Client: The target is a thioredoxin domain-containing protein from Alteromonadales.

Target sequence: MKQLFIAIALIFISFTSYSQEESTQETYPKLPTLNLQMADGSTLNTQDLLGQPYVLHFWATWCPYCKKLQPALQKIDDMGLKVIAVSFKEDDDATPAKTLSDRGYTFKTAVKADAIAQQLGIRGTPTTLFVNKEGNVIWLTNTSNPEDANLHLKARTLLHSISEQ

Starting binder: QISLRELVFLALEEILEFLREELEEYDDEDDEEEFEEFFERYSEDLELIFGFLGIDDEKSMERVRQQFKSLKAFFDWLRENFYKNREEYLR

Predicted structure:
């Protein structure tokens, strides 16, 4: 009974959110331009990502709920929707890129993103943003459940925008 | 147009509503074991809400937990403080 009640509530919320997502682009918040310091020493400016959808995954190496979610994010990246992890709130000796590779993942991570997280008002992990090709955030979630149906649904929505070019 | 901070707030509000619904399955008794079981079961969700409130170390979280003997009183406090912080967070 509790499981069914929760599912009904989530479906209702999802339906309302989906209706909102199908309005004009101007109803979704725009992600401000970010300069991400990548673990390999390069800089990734999100202005250069315009025209392609992507996922931002705010995480920390010590976050067990991030670890639980990340297999689903690797699957999303394998589908062709670029996943860019963004590590913050780390100890000084943390090695986020090594942590991802040791877990078997190939998506890349920005590091030392505390100021960026503060700018966006992101205080907790995981926080995952689904960004469309126009740079608007169509979904923001704290889910750590790799079986959350919206992960796949939102990824498909963004991938569909590529094919409808 | 919803700001990004509004979107973050809405996502946390969904967690708070989920916790309210789950609380309805608990008797409102002064039972320390039931209180601790709720905290353990929903620790991830509670940590997200506490983090939003600026309560992000073990000592602070323990002090808050010790102030309440009733889950209902705790949740009323949690909900009140969550919404009290909304205007400042969105500035």
């Amino acid at each position: 009974m509790k499981q069914l009640f929760i599912a009904i509530a989530l479906i209702f919320i999802s339906f309302t959110s989906y209706s909102q997502e199908e309005s004009t682009q101007e109803t979704y918040p725009k992600l401000p331009t970010l300069n991400l310091q990548m673990a390999d020493g390069s800089t990734l400016n999100t202005q250069d990502l315009l025209g392609q959808p992507y996922v931002l995954h705010f995480w920390a190496t010590w976050c067990p709920y991030c670890k639980k979610l990340q297999p689903a994010l690797q699957k999303i990246d394998d589908m062709g929707l670029k996943v860019i992890a963004v590590s913050f709130k780390e100890d000084d000796d943390a090695t986020p890129a090594k942590t991802l590779s040791d877990r078997g993942y190939t998506f890349k991570t920005a590091v030392k993103a505390d100021a960026i997280a503060q700018q966006l008002g992101i205080r907790g992990t995981p926080t995952t943003l689904f960004v469309n090709k126009e740079g608007n955030v169509i979904w923001l979630t704290n889910t750590s459940n790799p079986e959350d149906a919206n992960l796949h649904l939102k990824a498909r929505t963004l991938l569909h925008s590529i094919s409808e070019q | 147009q919803i700001s990004l901070r509004e979107l973050v707030f809405l996502a946390l509000e969904e967690i708070l509503e989920f916790l309210r619904e789950e609380l309805e399955e608990y008797d409102d008794e002064d039972d320390e074991e039931e209180f601790e079981e709720f905290f353990e079961r929903y620790s991830e969700d509670l940590e997200l809400i506490f983090g939003f409130l600026g309560i992000d170390d073990e000592k602070s979280m323990e002090r808050v937990r010790q102030q309440f003997k009733s889950l209902k009183a705790f949740f009323d406090w949690l909900r009140e403080n969550f919404y009290k912080n909304r205007e400042e967070y969105l500035r």

Consultant: The structures and binding outcomes are all computational estimates, and none has been measured.

Client: What do the binder substitutions I2→K, A11→K and L48→M do?

Consultant: Computed binding goes down. Loop position 2 still only grazes the target, and M48 in helix 2 keeps leucine's contacts with target G124 and N142. In helix 1, K11 settles against target L140 while binder V8 loses that contact, so lysine may displace a better hydrophobic partner.

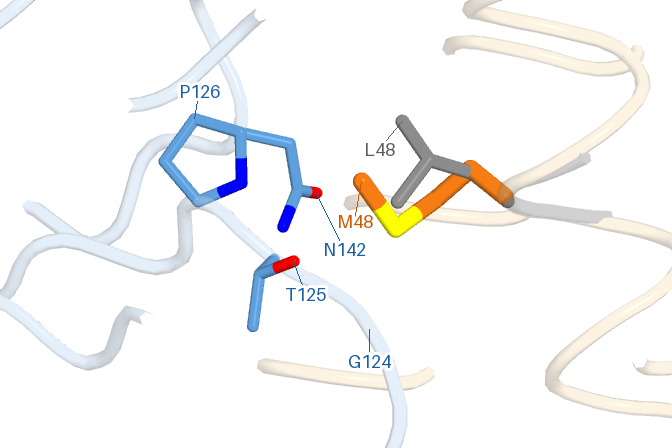
L48→M, with the old side chain gray, the new one orange, and target G124, T125, P126 and N142 blue. These views use one predicted model apiece and draw its polar contacts as dashes; only those that persist from model to model count as bonds in the text.

Client: What about I2→F with F52→Q?

Consultant: Predicted binding is essentially unchanged, so the start remains the working design. F2 only brushes target P29. Position 52 in helix 2 hydrogen-bonds to target R123 through its backbone, which glutamine does too.

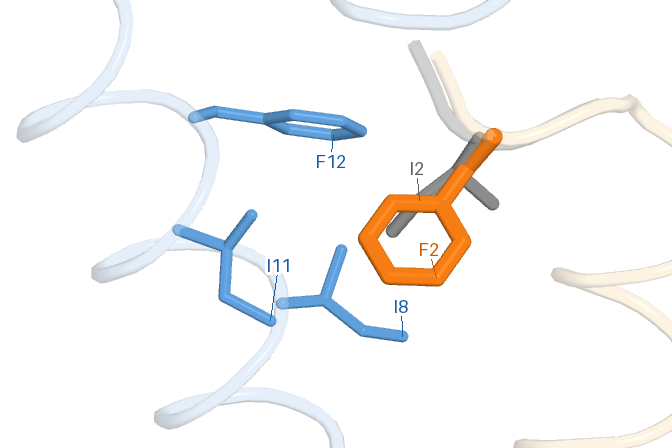
I2→F, with the old binder laid onto the new pose and target I8, I11 and F12 drawn.

Client: And I2→M, E44→L and L48→S?

Consultant: These are expected to hurt greatly, and the mutant has no reliable placement. In helix 2, E44 normally rests on target Y65 and hydrogen-bonds to target S144. Leucine's side chain cannot make that bond, and serine probably loses L48's packing.

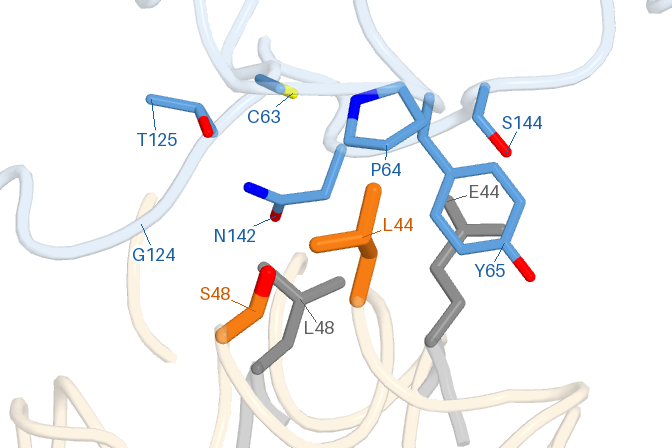
E44→L and L48→S near target Y65, G124, N142 and S144.

Client: How does R5→I with E22→D fare?

Consultant: Computed binding drops sharply, leaving no trustworthy pose. Both sit in helix 1, but E22 has no steady contact, whereas R5 hydrogen-bonds to the target's Q118 backbone and lies against its G121. Losing arginine is the likelier cause.

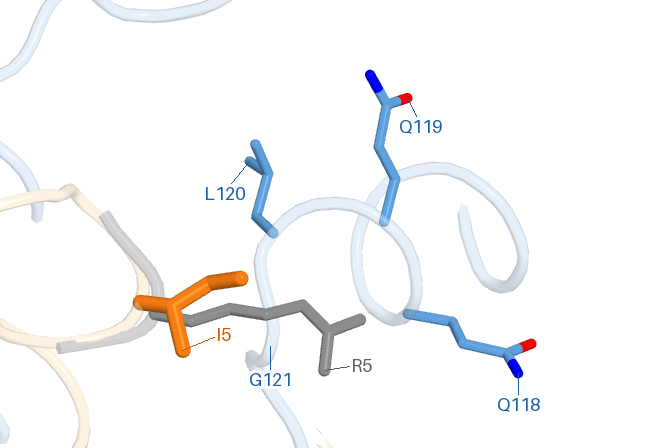
R5→I beside target Q118, Q119, L120 and G121.

Client: What happens with A11→V and E58→R?

Consultant: Predicted binding is improved, and this becomes the working design. Alanine hardly reaches target L140, while valine's extra methyl groups nestle against it. Position 58 in helix 3 makes no lasting contact either way, so valine plausibly explains the gain, though its effect is not isolated.

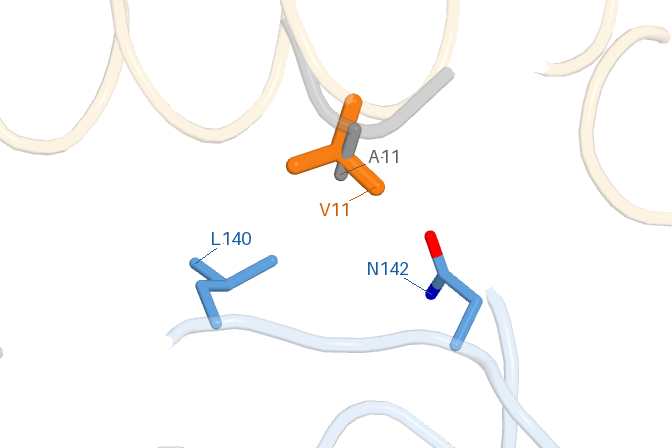
A11→V beside target L140 and N142.

Client: From there, what about V11→M and G54→N?

Consultant: This is expected to be a much weaker binder. M11 reaches target T141 as well as L140, but binder I15 loses target N142. N54, in a loop, gains only a glancing contact with target R123. The longer methionine may nudge helix 1 out of position.

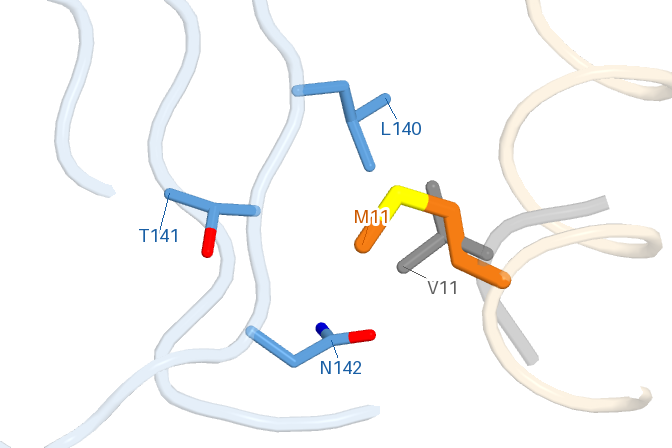
V11→M with target L140, T141 and N142.

Client: And F52→Y with Y89→Q?

Consultant: Predicted binding is greatly reduced. Y89 in helix 4 lies against target G121 and R123 and hydrogen-bonds to the G121 backbone, whereas glutamine merely skims R123. Position 52 also loses its bond to that arginine, and binder I15 leaves target N142, so several losses may add up.

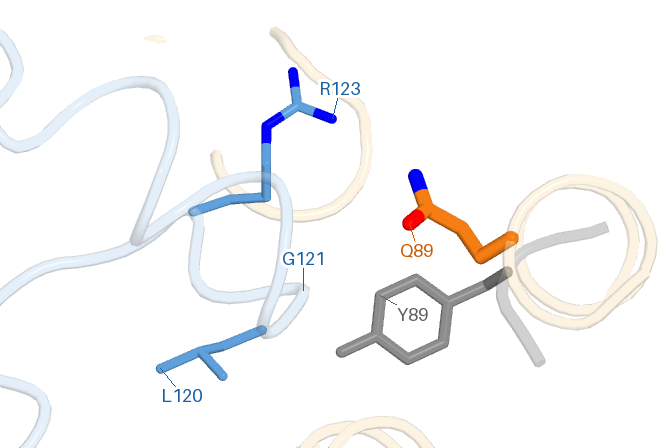
Y89→Q near target L120, G121 and R123.

Client: What do Q1→G, E14→Q and L48→N give?

Consultant: Computed binding goes far down. At the binder's tip, G1 loses the hydrogen bond to the target's Y28 backbone. Polar N48 keeps target N142 but gives up G124. Either loss could matter, while position 14 in helix 1 stays out of steady contact.

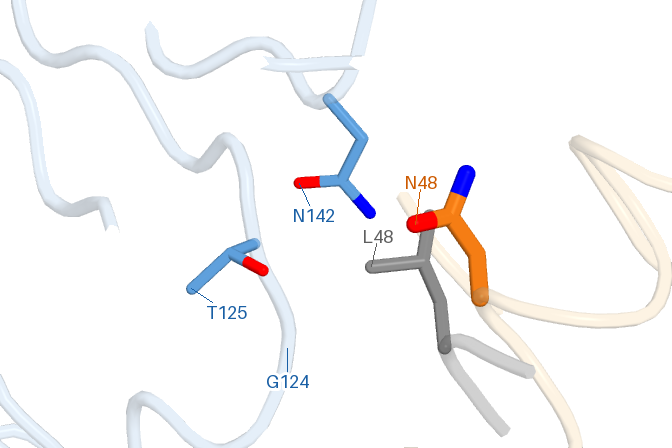
L48→N beside target G124, T125 and N142.

Client: How about L4→I and Y89→R?

Consultant: The pair is expected to hurt. I4, in the opening loop, stays on target P29, L120 and V137, trading L129 for K30 and L31. R89 loses tyrosine's packing and hydrogen bond and puts a positive charge near target R123, probably the greater cost.

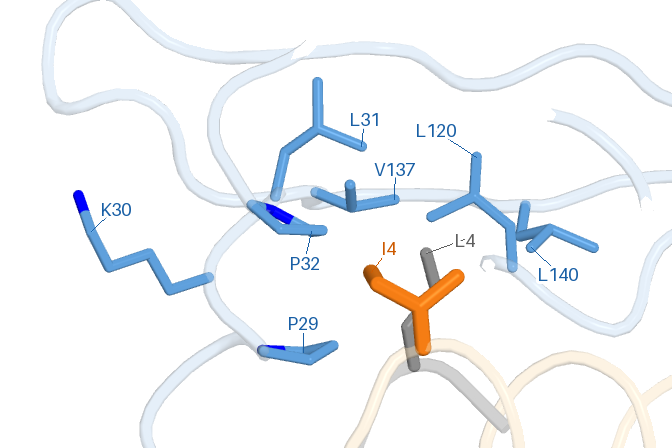
L4→I among target P29, K30, L31, L120 and V137.

Client: And G51→E with Y89→L?

Consultant: Computed binding falls steeply. E51 in helix 2 gains a salt bridge to target K89 and contact with G124, and binder N85 bonds to target R123. However, L89 retains only its packing against target G121, and binder I15 loses target N142. The new polar contacts apparently cannot compensate.

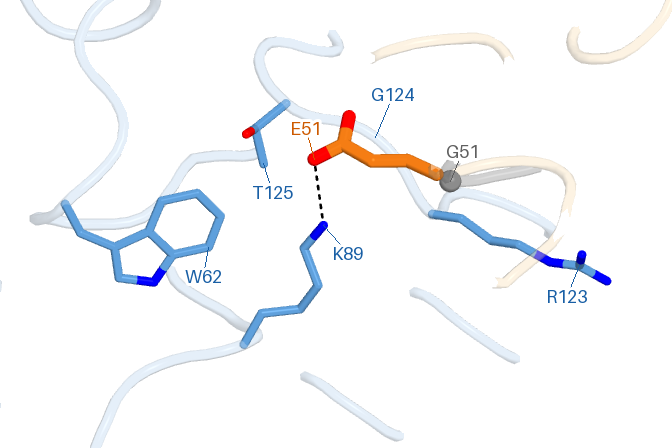
G51→E near target K89, R123 and G124.

Client: What about L4→E and R5→E?

Consultant: They are expected to hurt badly, and no dependable complex emerges. E4 would bring charge into the hydrophobic patch formed by target P29, L120 and V137. E5's carboxylate cannot donate arginine's hydrogen bond to the target backbone.

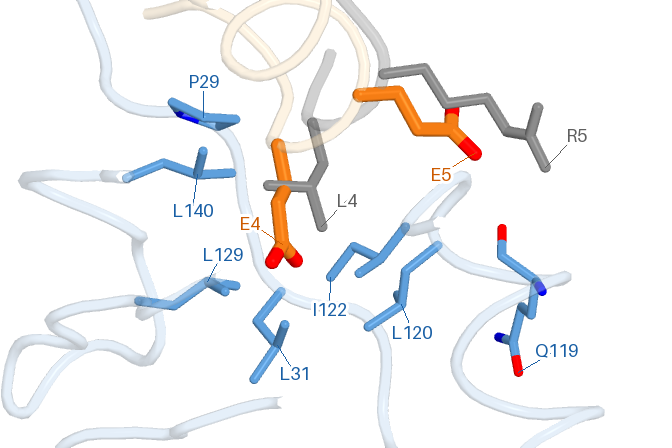
L4→E and R5→E laid onto the earlier design's pose, near target P29, L31, Q119 and L120.

Client: And R5→N, S43→L and G51→E?

Consultant: Predicted binding is much reduced, with the pose uncertain. Asparagine may be too short to reach the target's Q118 backbone, and leucine removes the helix 2 hydroxyl that can bond to target Y65. E51's share cannot be separated out.

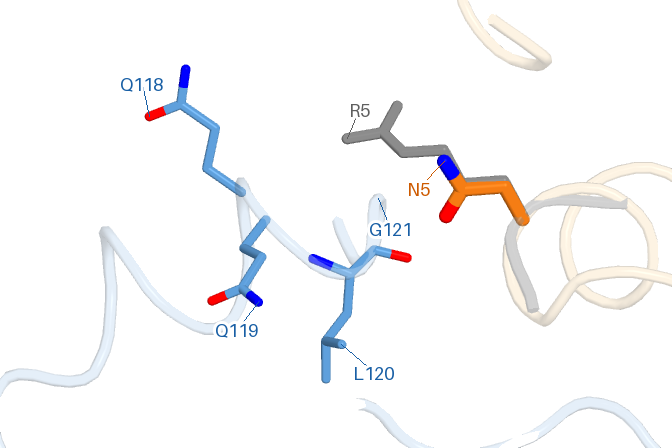
R5→N laid onto the earlier design's pose, beside target Q118 through G121.

Client: What comes of R5→W, E47→V and Y89→S?

Consultant: A far weaker binder is expected, with no convincing placement. E47 in helix 2 only brushes target Y65, so the likelier problem is removing both R5 and Y89, which hold the target backbone around G121.

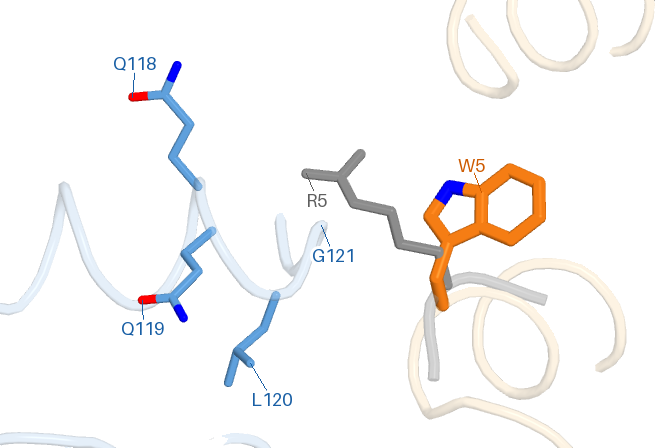
R5→W laid onto the earlier design's pose, with target Q118 through G121.

Client: How do L7→P and L53→V fare?

Consultant: Computed binding goes down substantially. L7 fits against target P29 and L140, which proline scarcely reaches. Proline may also distort helix 1, consistent with binder I15 losing target N142. Position 53 in helix 2 has no stable contact before or after.

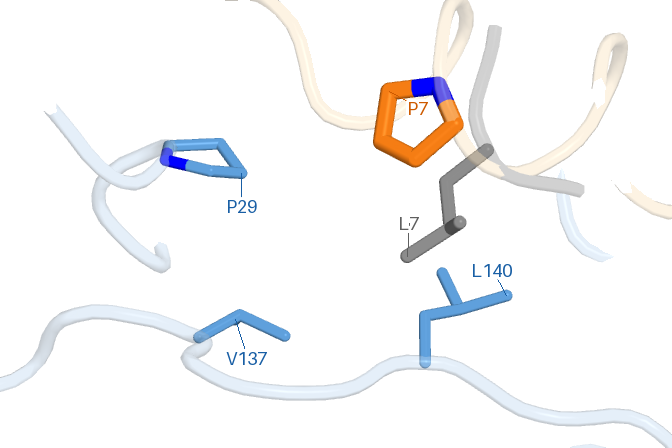
L7→P near target P29, V137 and L140.

Client: And L4→V with Y89→T?

Consultant: Predicted binding is reduced. The smaller V4 keeps target L120 and picks up L31, but loses P29, L129 and V137. T89 makes no steady contact. Both side chains seem too short for their sites.

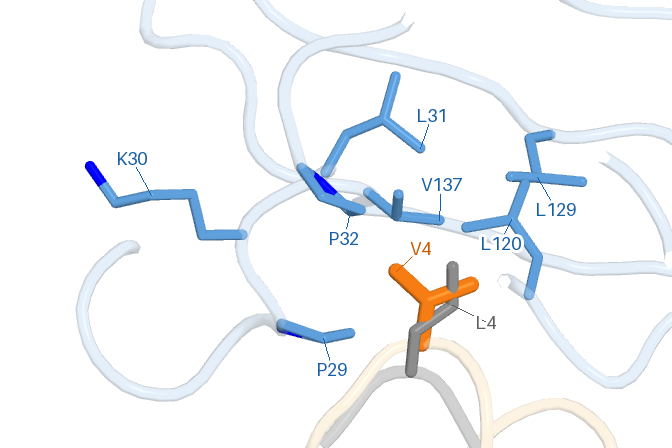
L4→V among target P29, L31, L120, L129 and V137.

Client: What about V8→D and L12→F?

Consultant: These helix 1 substitutions are expected to hurt severely, leaving the pose unresolved. V8 lightly touches target L120, I122 and L140, unfavorable company for a charge. L12 just reaches target N142, and phenylalanine might crowd that spot.

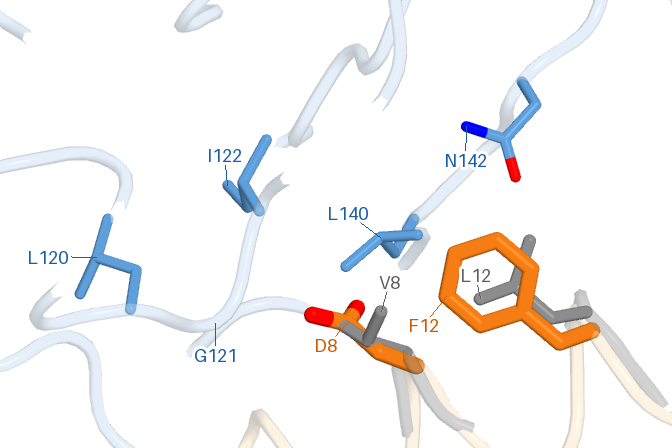
V8→D and L12→F laid onto the earlier design's pose, near target L120, I122, L140 and N142.

Client: And Q1→G, E44→Q and L48→N?

Consultant: Computed binding goes down. G1 and N48 again lose target Y28 and G124, respectively, while Q44 keeps target Y65 and S144 and adds a hydrogen bond to the N142 backbone. The drop is smaller than in the matching mutant with E14→Q, suggesting that Q44 helps, Q14 hurts, or both.

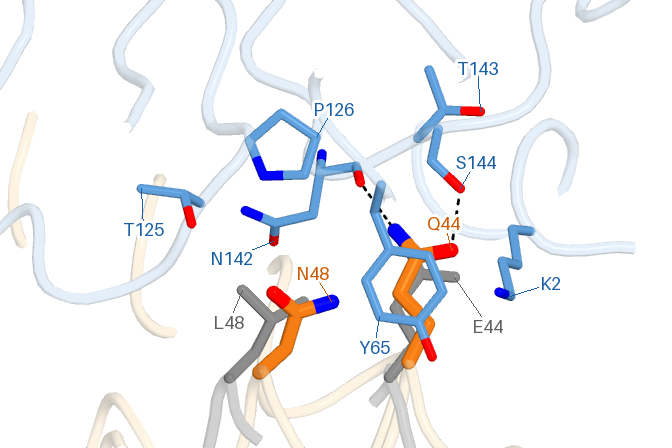
E44→Q and L48→N with target Y65, N142 and S144.

Client: What do V8→I, E44→Q and G51→M do?

Consultant: This mutant is expected to be a stronger binder and becomes the working design. I8 sits snugly against target L140, which valine only grazes. Q44's amide, a donor unlike glutamate, again bonds to the target's N142 backbone, although the residue's backbone bond to target Y65 disappears. M51 adds packing against target G124 that glycine lacks. Any of the three may contribute.

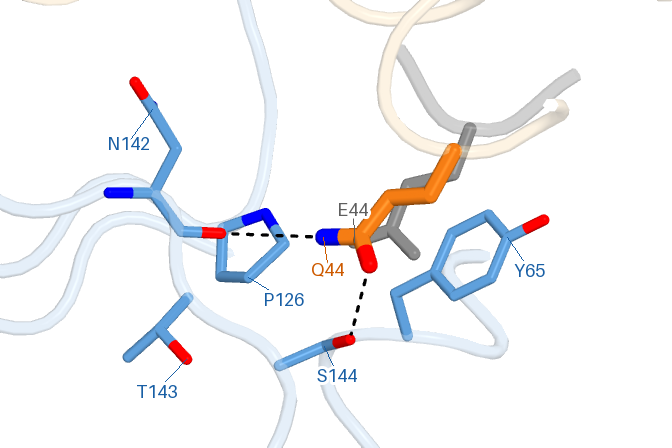
E44→Q beside target Y65, N142 and S144.

Client: Which design is best overall?

Consultant: That one, carrying V8→I, A11→V, E44→Q, G51→M and E58→R. Its predicted binding is greatly improved over the start, and its interface is modelled with confidence.

Final binder: QISLRELIFLVLEEILEFLREELEEYDDEDDEEEFEEFFERYSQDLELIFMFLGIDDRKSMERVRQQFKSLKAFFDWLRENFYKNREEYLR

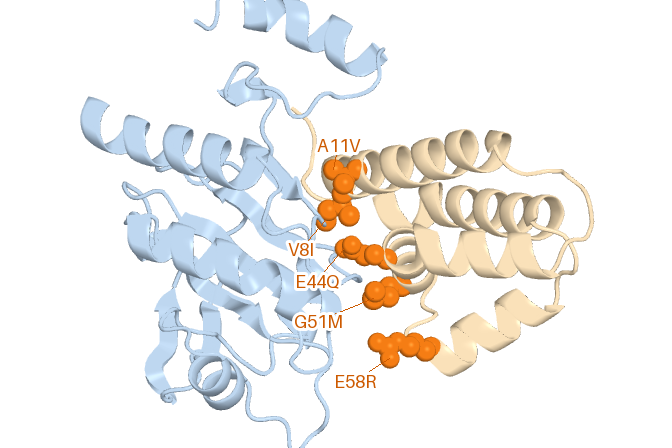
The final complex, with the target pale blue, the binder pale orange and side chains that differ from the start as orange spheres.

Client: So what does this target want from a binder?

Consultant: The substitutions come in groups, so individual preferences are inferences. The predictions favor hydrophobic side chains over target P29, L120, V137 and L140, supplied by binder L4, L7, I8 and a compact V11. They also favor keeping binder R5 and Y89, which combine packing with hydrogen bonds to the target backbone between Q118 and G121. In helix 2, they favor an amide at 44 facing target Y65, N142 and S144, with nonpolar L48 and M51 covering target G124.

They argue against negative charge at binder positions 4 and 8, proline at 7, long side chains at 11, small polar ones at 48, and giving up R5 or Y89, even when new contacts appear elsewhere.